User: The target is an antibiotic biosynthesis monooxygenase from Phyllobacteriaceae: MIRRIWRGYTRPENADAYEHLLDSLMFPAVEGMRLPGYKSMELLRRDTDDGEIEFVWVINFDSTKDLSPLRAEGNDPVSVPRAAQKLLIRWDERATYYDMRQSRPRG

The starting design is a 72-residue minibinder: MRELLERVFPKLEIVALQQLTPTSWAAILEDKKDAEKEYLVVVKKEKTYYEILLYPAEDGDAKPYVYRIPIQ

Here is the predicted structure of the unmutated complex.
Amino acid sequence: MIRRIWRGYTRPENADAYEHLLDSLMFPAVEGMRLPGYKSMELLRRDTDDGEIEFVWVINFDSTKDLSPLRAEGNDPVSVPRAAQKLLIRWDERATYYDMRQSRPRG
Amino acid sequence: MRELLERVFPKLEIVALQQLTPTSWAAILEDKKDAEKEYLVVVKKEKTYYEILLYPAEDGDAKPYVYRIPIQ
């Protein structure tokens, strides 16, 4: 399994609006693409020590060959819509892909 | 794909376009007269048509507009 991780940061007053934008626009759009090997997404949120709100967007894939279309010609910069840029302070220029080495479910 | 999107949406400007798979594309389009009107676009190639989902970025609760364009 491959995990694609991207981070975005908001001020506290924009955090709920940004989370809503992700849930109502970005997540449905990615799911609508029906990408080969796509398995799931997770969104993580935390308060940082400097008062910003960190969002971690994780997209999970079953196979490395299924990632070739998402990584076409290398690790392209993430295109961020203007609507999201209005809510974000800063964000990762590129997503980072991790090969999942171990997963230890309860059981 | 640029030509298709320009033909279907002549009033919109393509500000980003990326092919994600042999049969899928993502794009960001803006109204030519109002850049605040922004759309996230997903295109899938089906057997006989392109399916285009147009998501208004400023209205996150809106369902996407759906277009089906015959492949020809």

How does it sit?

Expert: Every structure and outcome here is computed, and none comes from an assay. The binder lays a sheet across target helices and loops. Its Leu20, Leu40, Val42 and Tyr55 cover a nonpolar patch that includes target Leu25, Ala29 and Met33. Binder Ile28 meets target Ser79 and Pro81, while binder Glu30, Glu36 and Glu38 face target Arg82 and Lys86.

User: What does serine in place of binder Ile28 do?

Expert: It is predicted to weaken binding. Isoleucine on the second strand rests against target Ser79 and Pro81, and with serine the binder cannot be placed reliably. A small polar side chain probably leaves that surface uncovered.

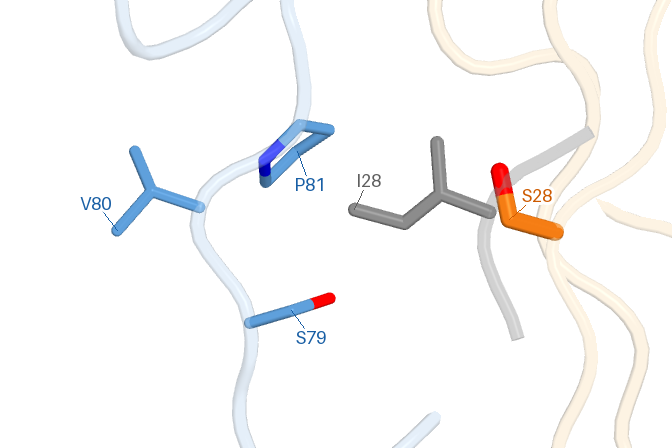
Serine (new, orange) in place of Ile28 (old, gray), with target Ser79, Val80 and Pro81 in blue. In every panel, a dashed line is a polar contact in that particular model; a bond that most other predictions lack is treated as absent in the text.

User: And methionine in place of Leu40?

Expert: This candidate scores below the start. The third-strand leucine nestles among target Leu25, Met26 and Ala29, whereas methionine gives no dependable arrangement. Both are nonpolar, so leucine's branched shape may matter.

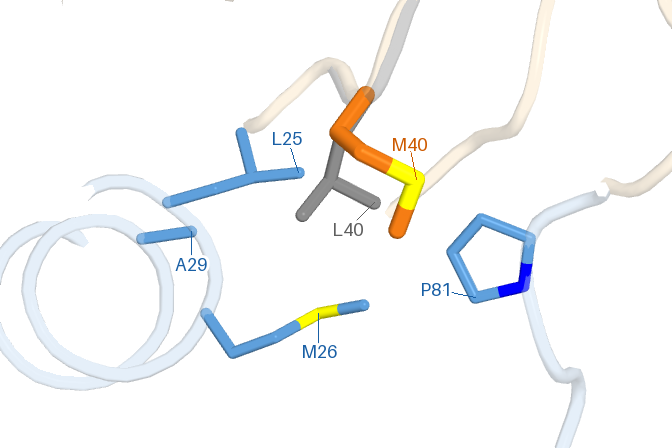
Methionine in place of Leu40, overlaid on the earlier pose, with target Leu25, Met26, Ala29 and Pro81.

User: Leucine in place of Ala16?

Expert: The calculation disfavors it. Alanine on the first strand only grazes target Ser79. The candidate's position is uncertain, so crowding by leucine is just a guess.

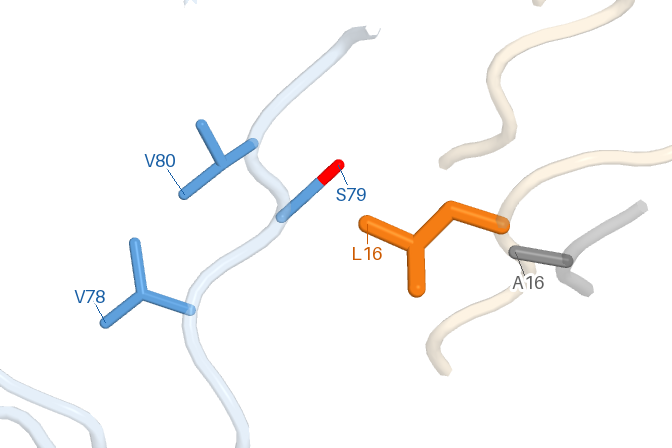
Leucine in place of Ala16, with target Val78, Ser79 and Val80.

User: What about leucine in place of Thr21, with tryptophan in place of Glu38?

Expert: The candidate is predicted to bind more weakly, with no trustworthy placement. Binder Thr21 touches target Pro36 and Pro69, and third-strand Glu38 hydrogen-bonds to the backbone of target Arg82 and Ala83. Tryptophan cannot accept such bonds as glutamate does, but either substitution could be responsible.

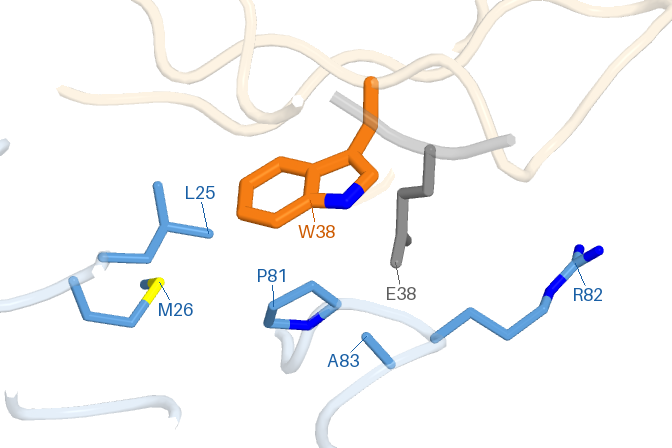
Tryptophan in place of Glu38, with target Leu25, Met26, Pro81, Arg82 and Ala83.

User: Glutamine in place of Glu30?

Expert: It scores below the start. The second-strand glutamate forms a salt bridge with target Arg82, and with glutamine the binding mode is unresolved. Glutamine presumably gives up the charge without adding anything in return.

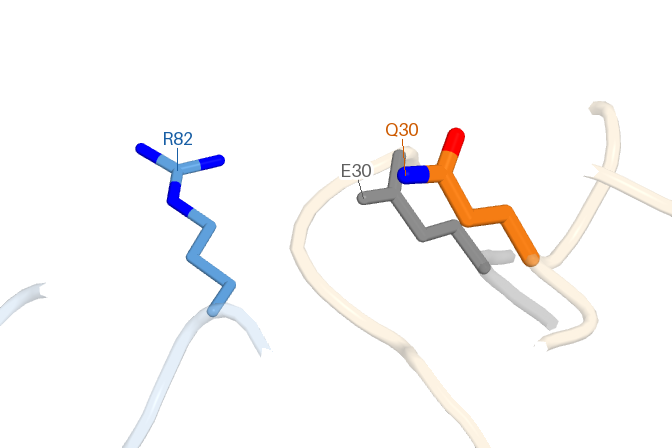
Glutamine in place of Glu30, with target Arg82.

User: Proline in place of Ala35, plus aspartate in place of Gly60?

Expert: Together they are predicted to weaken binding. Both original loop residues hydrogen-bond through their backbones, Ala35 to target Arg82 and Gly60 to target Ser24. The substitutions might alter loop shape, but there is no reliable complex to show this, and their effects cannot be separated.

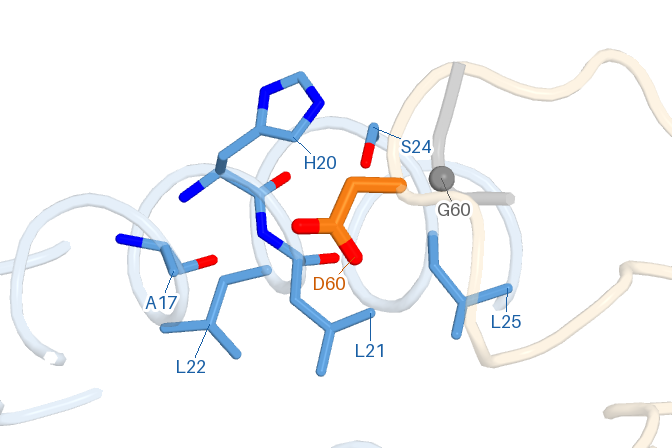
Aspartate in place of Gly60, overlaid on the earlier pose, with target His20, Leu21, Ser24 and Leu25.

User: Lysine in place of both Glu36 and Glu38?

Expert: This pair is disfavored by the calculation. In the start, loop residue Glu36 forms a salt bridge with target Lys86, and Glu38 bonds to the target backbone at Arg82 and Ala83. The candidate's placement is unclear, but this positive patch plausibly repels lysines.

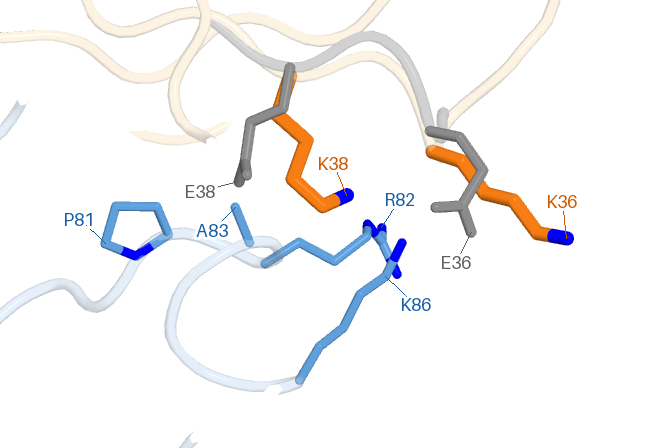
Lysines in place of Glu36 and Glu38, overlaid on the earlier pose, with target Pro81, Arg82, Ala83 and Lys86.

User: Tyrosine in place of Glu30?

Expert: This candidate is predicted to bind far more tightly and becomes the parent sequence for subsequent substitutions. The salt bridge to target Arg82 gives way to a hydrogen bond and close packing with the same arginine. An aromatic ring offers arginine a broad face, which may explain why tyrosine more than repays the lost charge while glutamine does not. Elsewhere, binder Gln19 gains contact with target Pro69, and binder Thr21 with target Leu67.

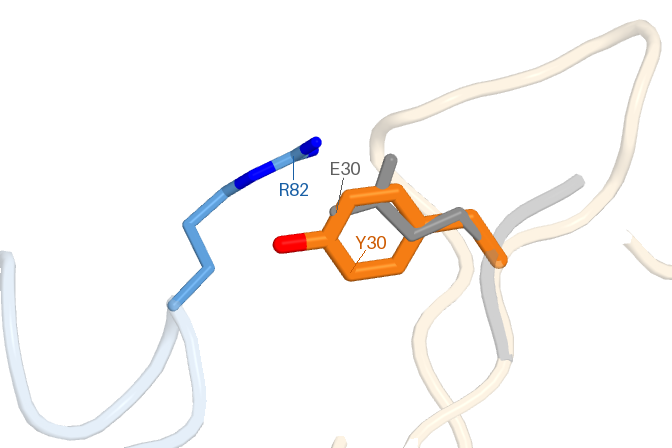
Tyrosine in place of Glu30, with target Arg82.

User: Arginine in place of Lys44?

Expert: It scores about level with the parent sequence, which stays unchanged. The third-strand lysine hardly reaches target Arg34, while arginine lies against it and hydrogen-bonds to the backbone of target Gly32. However, like charges come close, and binder Glu46 and Glu51 lose their salt bridges to target Arg34, so gains and losses may cancel.

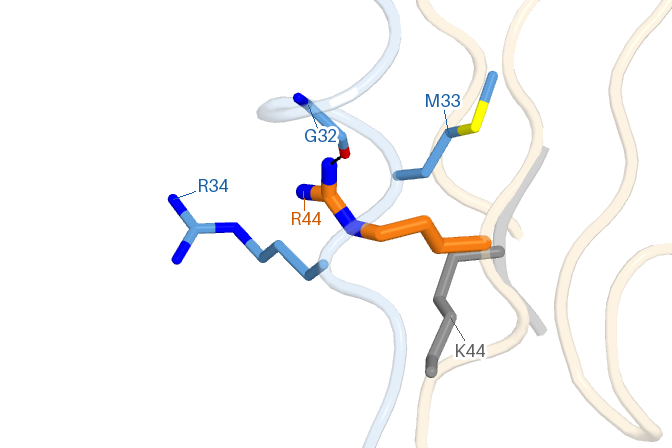
Arginine in place of Lys44, with target Gly32, Met33 and Arg34.

User: How about glycine in place of Ala62?

Expert: It is predicted to strengthen binding and is carried forward. The loop alanine has no consistent target contact, whereas glycine makes a backbone-to-backbone hydrogen bond with target Ser24. Its flexibility probably lets the loop turn toward that helix.

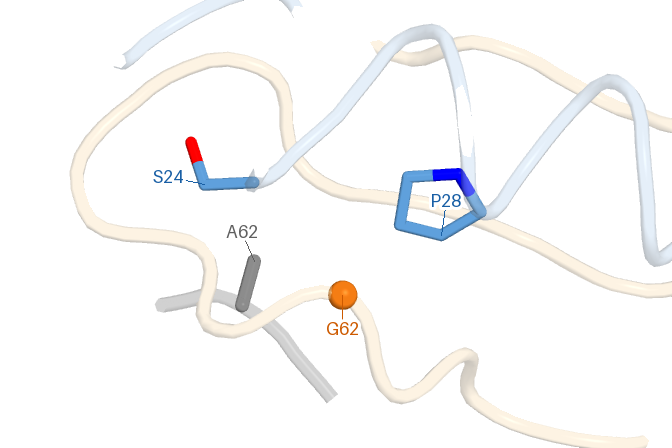
Glycine in place of Ala62, the old binder overlaid on the new pose, with target Ser24 and Pro28.

User: Proline in place of Ala35, on its own?

Expert: Predicted binding is essentially unchanged, and alanine stays. The backbone hydrogen bond to target Arg82 survives. That casts suspicion on Asp60 in the earlier pair, although the parent sequence has since changed.

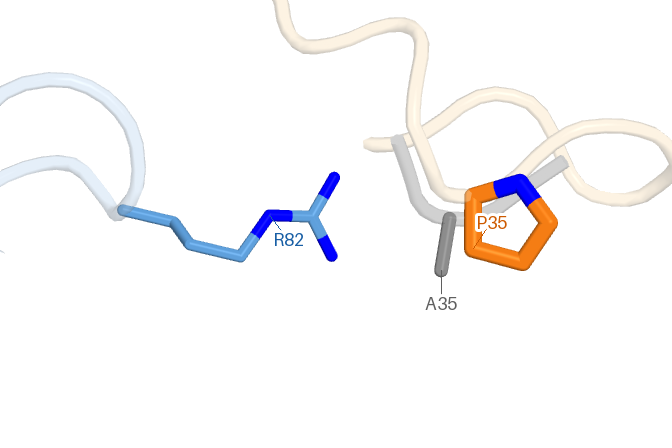
Proline in place of Ala35, with target Arg82.

User: Asparagine in place of Pro22?

Expert: The calculation has no real preference, so proline remains. This loop residue skims target Ser68 and Pro69, and asparagine skims only Ser68. Binder Leu20 also loses its packing against target Leu70, at no evident cost.

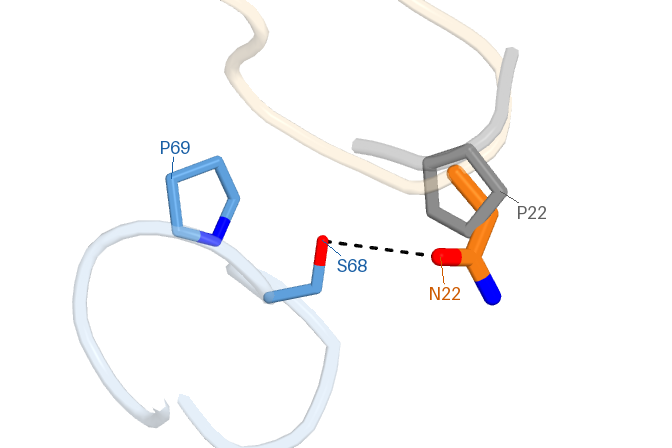
Asparagine in place of Pro22, with target Ser68 and Pro69.

User: Phenylalanine in place of Ala26, together with arginine in place of Lys44?

Expert: The pair is favored by the calculation, and both enter the parent sequence. Second-strand alanine scarcely reaches target Met33, while phenylalanine presses against it. Binder Arg44 again bonds to target Gly32 and lies beside the like-charged target Arg34, which loses its salt bridge to binder Glu51. Since arginine alone is neutral in an earlier parent sequence, the ring's fit against methionine probably supplies the gain, though phenylalanine is not tested alone.

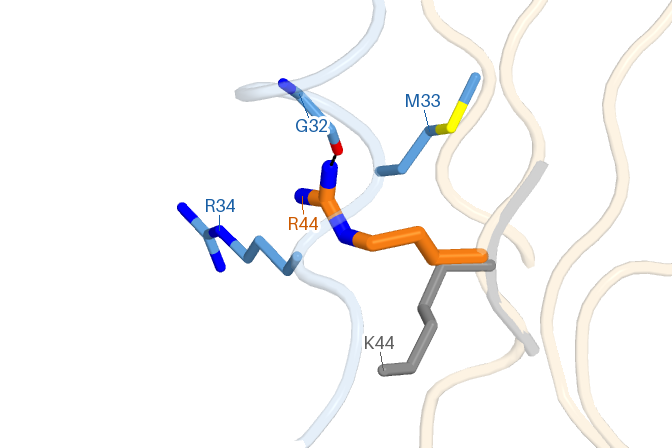
Arginine in place of Lys44, with target Gly32, Met33 and Arg34.

User: Glutamine in place of both Gly60 and Gly62?

Expert: The candidate scores below the parent sequence. Gly60 now only brushes target Ser24, whereas Gln60 hydrogen-bonds to target His20 and Ser24 and leans on His20 and Leu21. Gln62, however, loses glycine's backbone bond to target Ser24. That bond or the loop's flexibility may outweigh the added contacts.

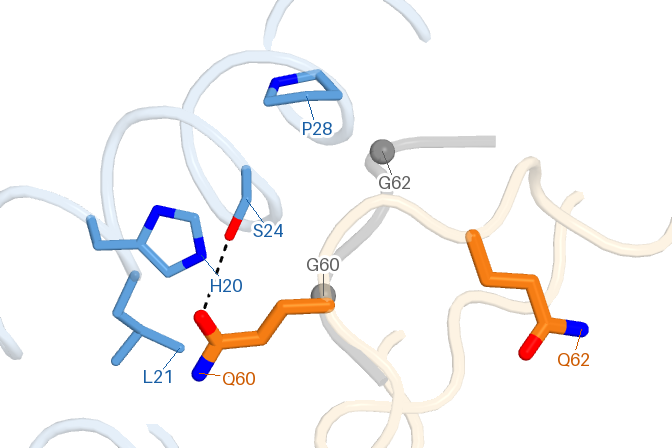
Glutamines in place of Gly60 and Gly62, with target His20, Leu21, Ser24 and Pro28.

User: Phenylalanine in place of Ala57?

Expert: It is predicted to bind far more weakly. The loop alanine lightly touches target Leu21, Leu25 and Ala83, and phenylalanine sits firmly against these as well as target Met26 and Pro81. Meanwhile, binder Leu20 loses its backbone hydrogen bond with target Leu70. The ring may act as a wedge that shifts the sheet.

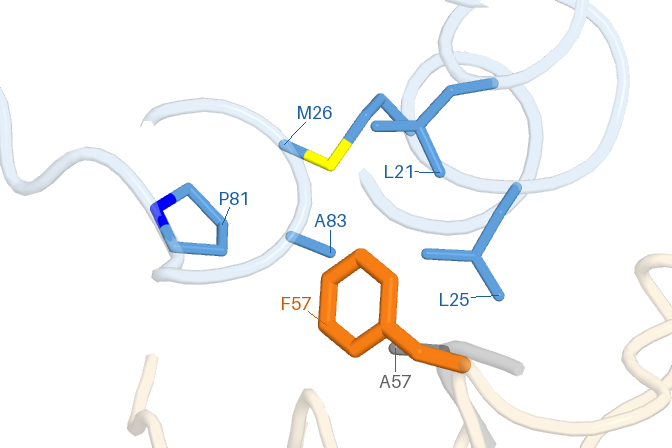
Phenylalanine in place of Ala57, with target Leu21, Leu25, Met26, Pro81 and Ala83.

User: Serine in place of Glu36?

Expert: It scores about the same and is not kept. The salt bridge with target Lys86 disappears, leaving a faint contact with target Arg82. That bridge apparently contributes little here.

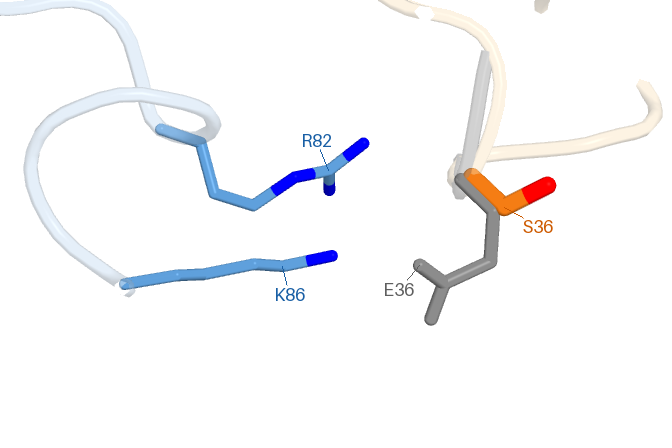
Serine in place of Glu36, with target Arg82 and Lys86.

User: Leucine in place of Ala35?

Expert: Predicted binding holds steady, and the parent sequence is retained. Leucine keeps the hydrogen bond to target Arg82, as alanine and proline do. The bond uses the binder's backbone, which probably explains the tolerance.

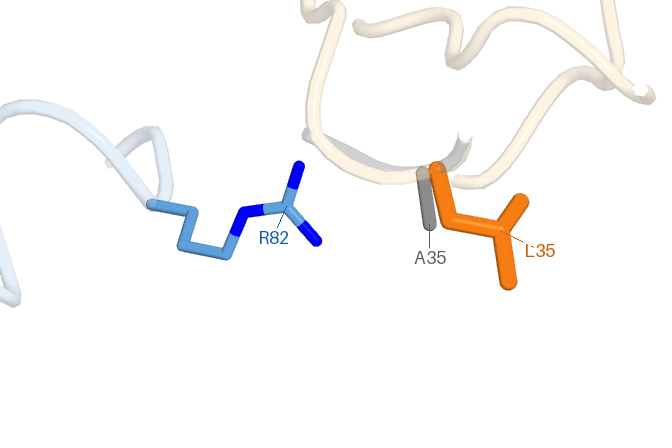
Leucine in place of Ala35, with target Arg82.

User: Tyrosine in place of Ile28?

Expert: The calculation disfavors it. Tyrosine keeps isoleucine's contacts with target Ser79 and Pro81, reaches Val80 and hydrogen-bonds to Ser79. But binder Gln19 and Thr21 lose contact with target Pro69 and Leu67, and binder Leu20 loses its backbone bond to target Leu70. With serine also disfavored, this position seems to suit a medium-sized nonpolar residue.

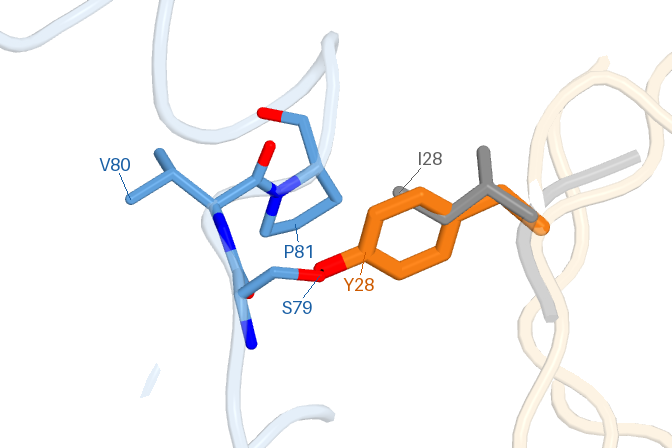
Tyrosine in place of Ile28, with target Ser79, Val80 and Pro81.

User: Which design comes out best, and what does this target want?

Expert: The best carries Phe26, Tyr30, Arg44 and Gly62. Its interface is confidently modelled, and it is predicted to bind far more tightly than the start: MRELLERVFPKLEIVALQQLTPTSWFAILYDKKDAEKEYLVVVRKEKTYYEILLYPAEDGDGKPYVYRIPIQ

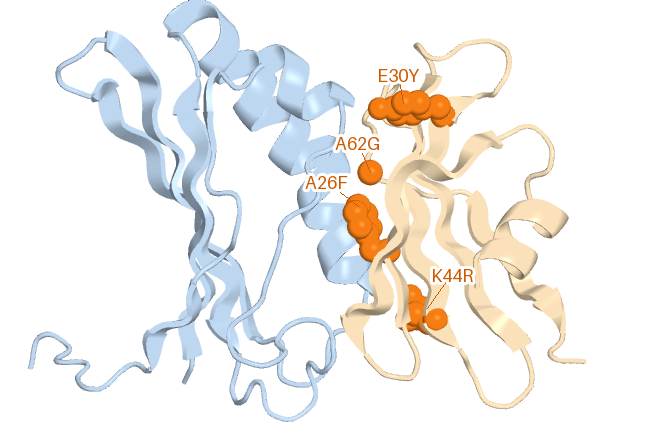
The final complex, with the target pale blue, the binder pale orange and side chains that differ from the start as orange spheres.

The predictions favor tyrosine at binder position 30 against target Arg82, glycine at 62 for a backbone bond to target Ser24, and probably phenylalanine at 26 against target Met33. They favor keeping branched nonpolar residues at 28 and 40, around target Pro81 and Leu25. Binder Glu38's bonds to the target backbone also look worth preserving, though it changes only in paired substitutions. Binder Leu20, Val42 and Tyr55 cover more of the nonpolar patch, while positions 22, 35, 36 and 44 tolerate the single substitutions tried.

The predictions disfavor paired lysines facing target Arg82 and Lys86, glutamines replacing both loop glycines, and large rings at binder positions 28 or 57. Those rings add local contacts, but each comes with the loss of the backbone bond between binder Leu20 and target Leu70, so extra bulk appears useful only where the rest of the sheet stays seated.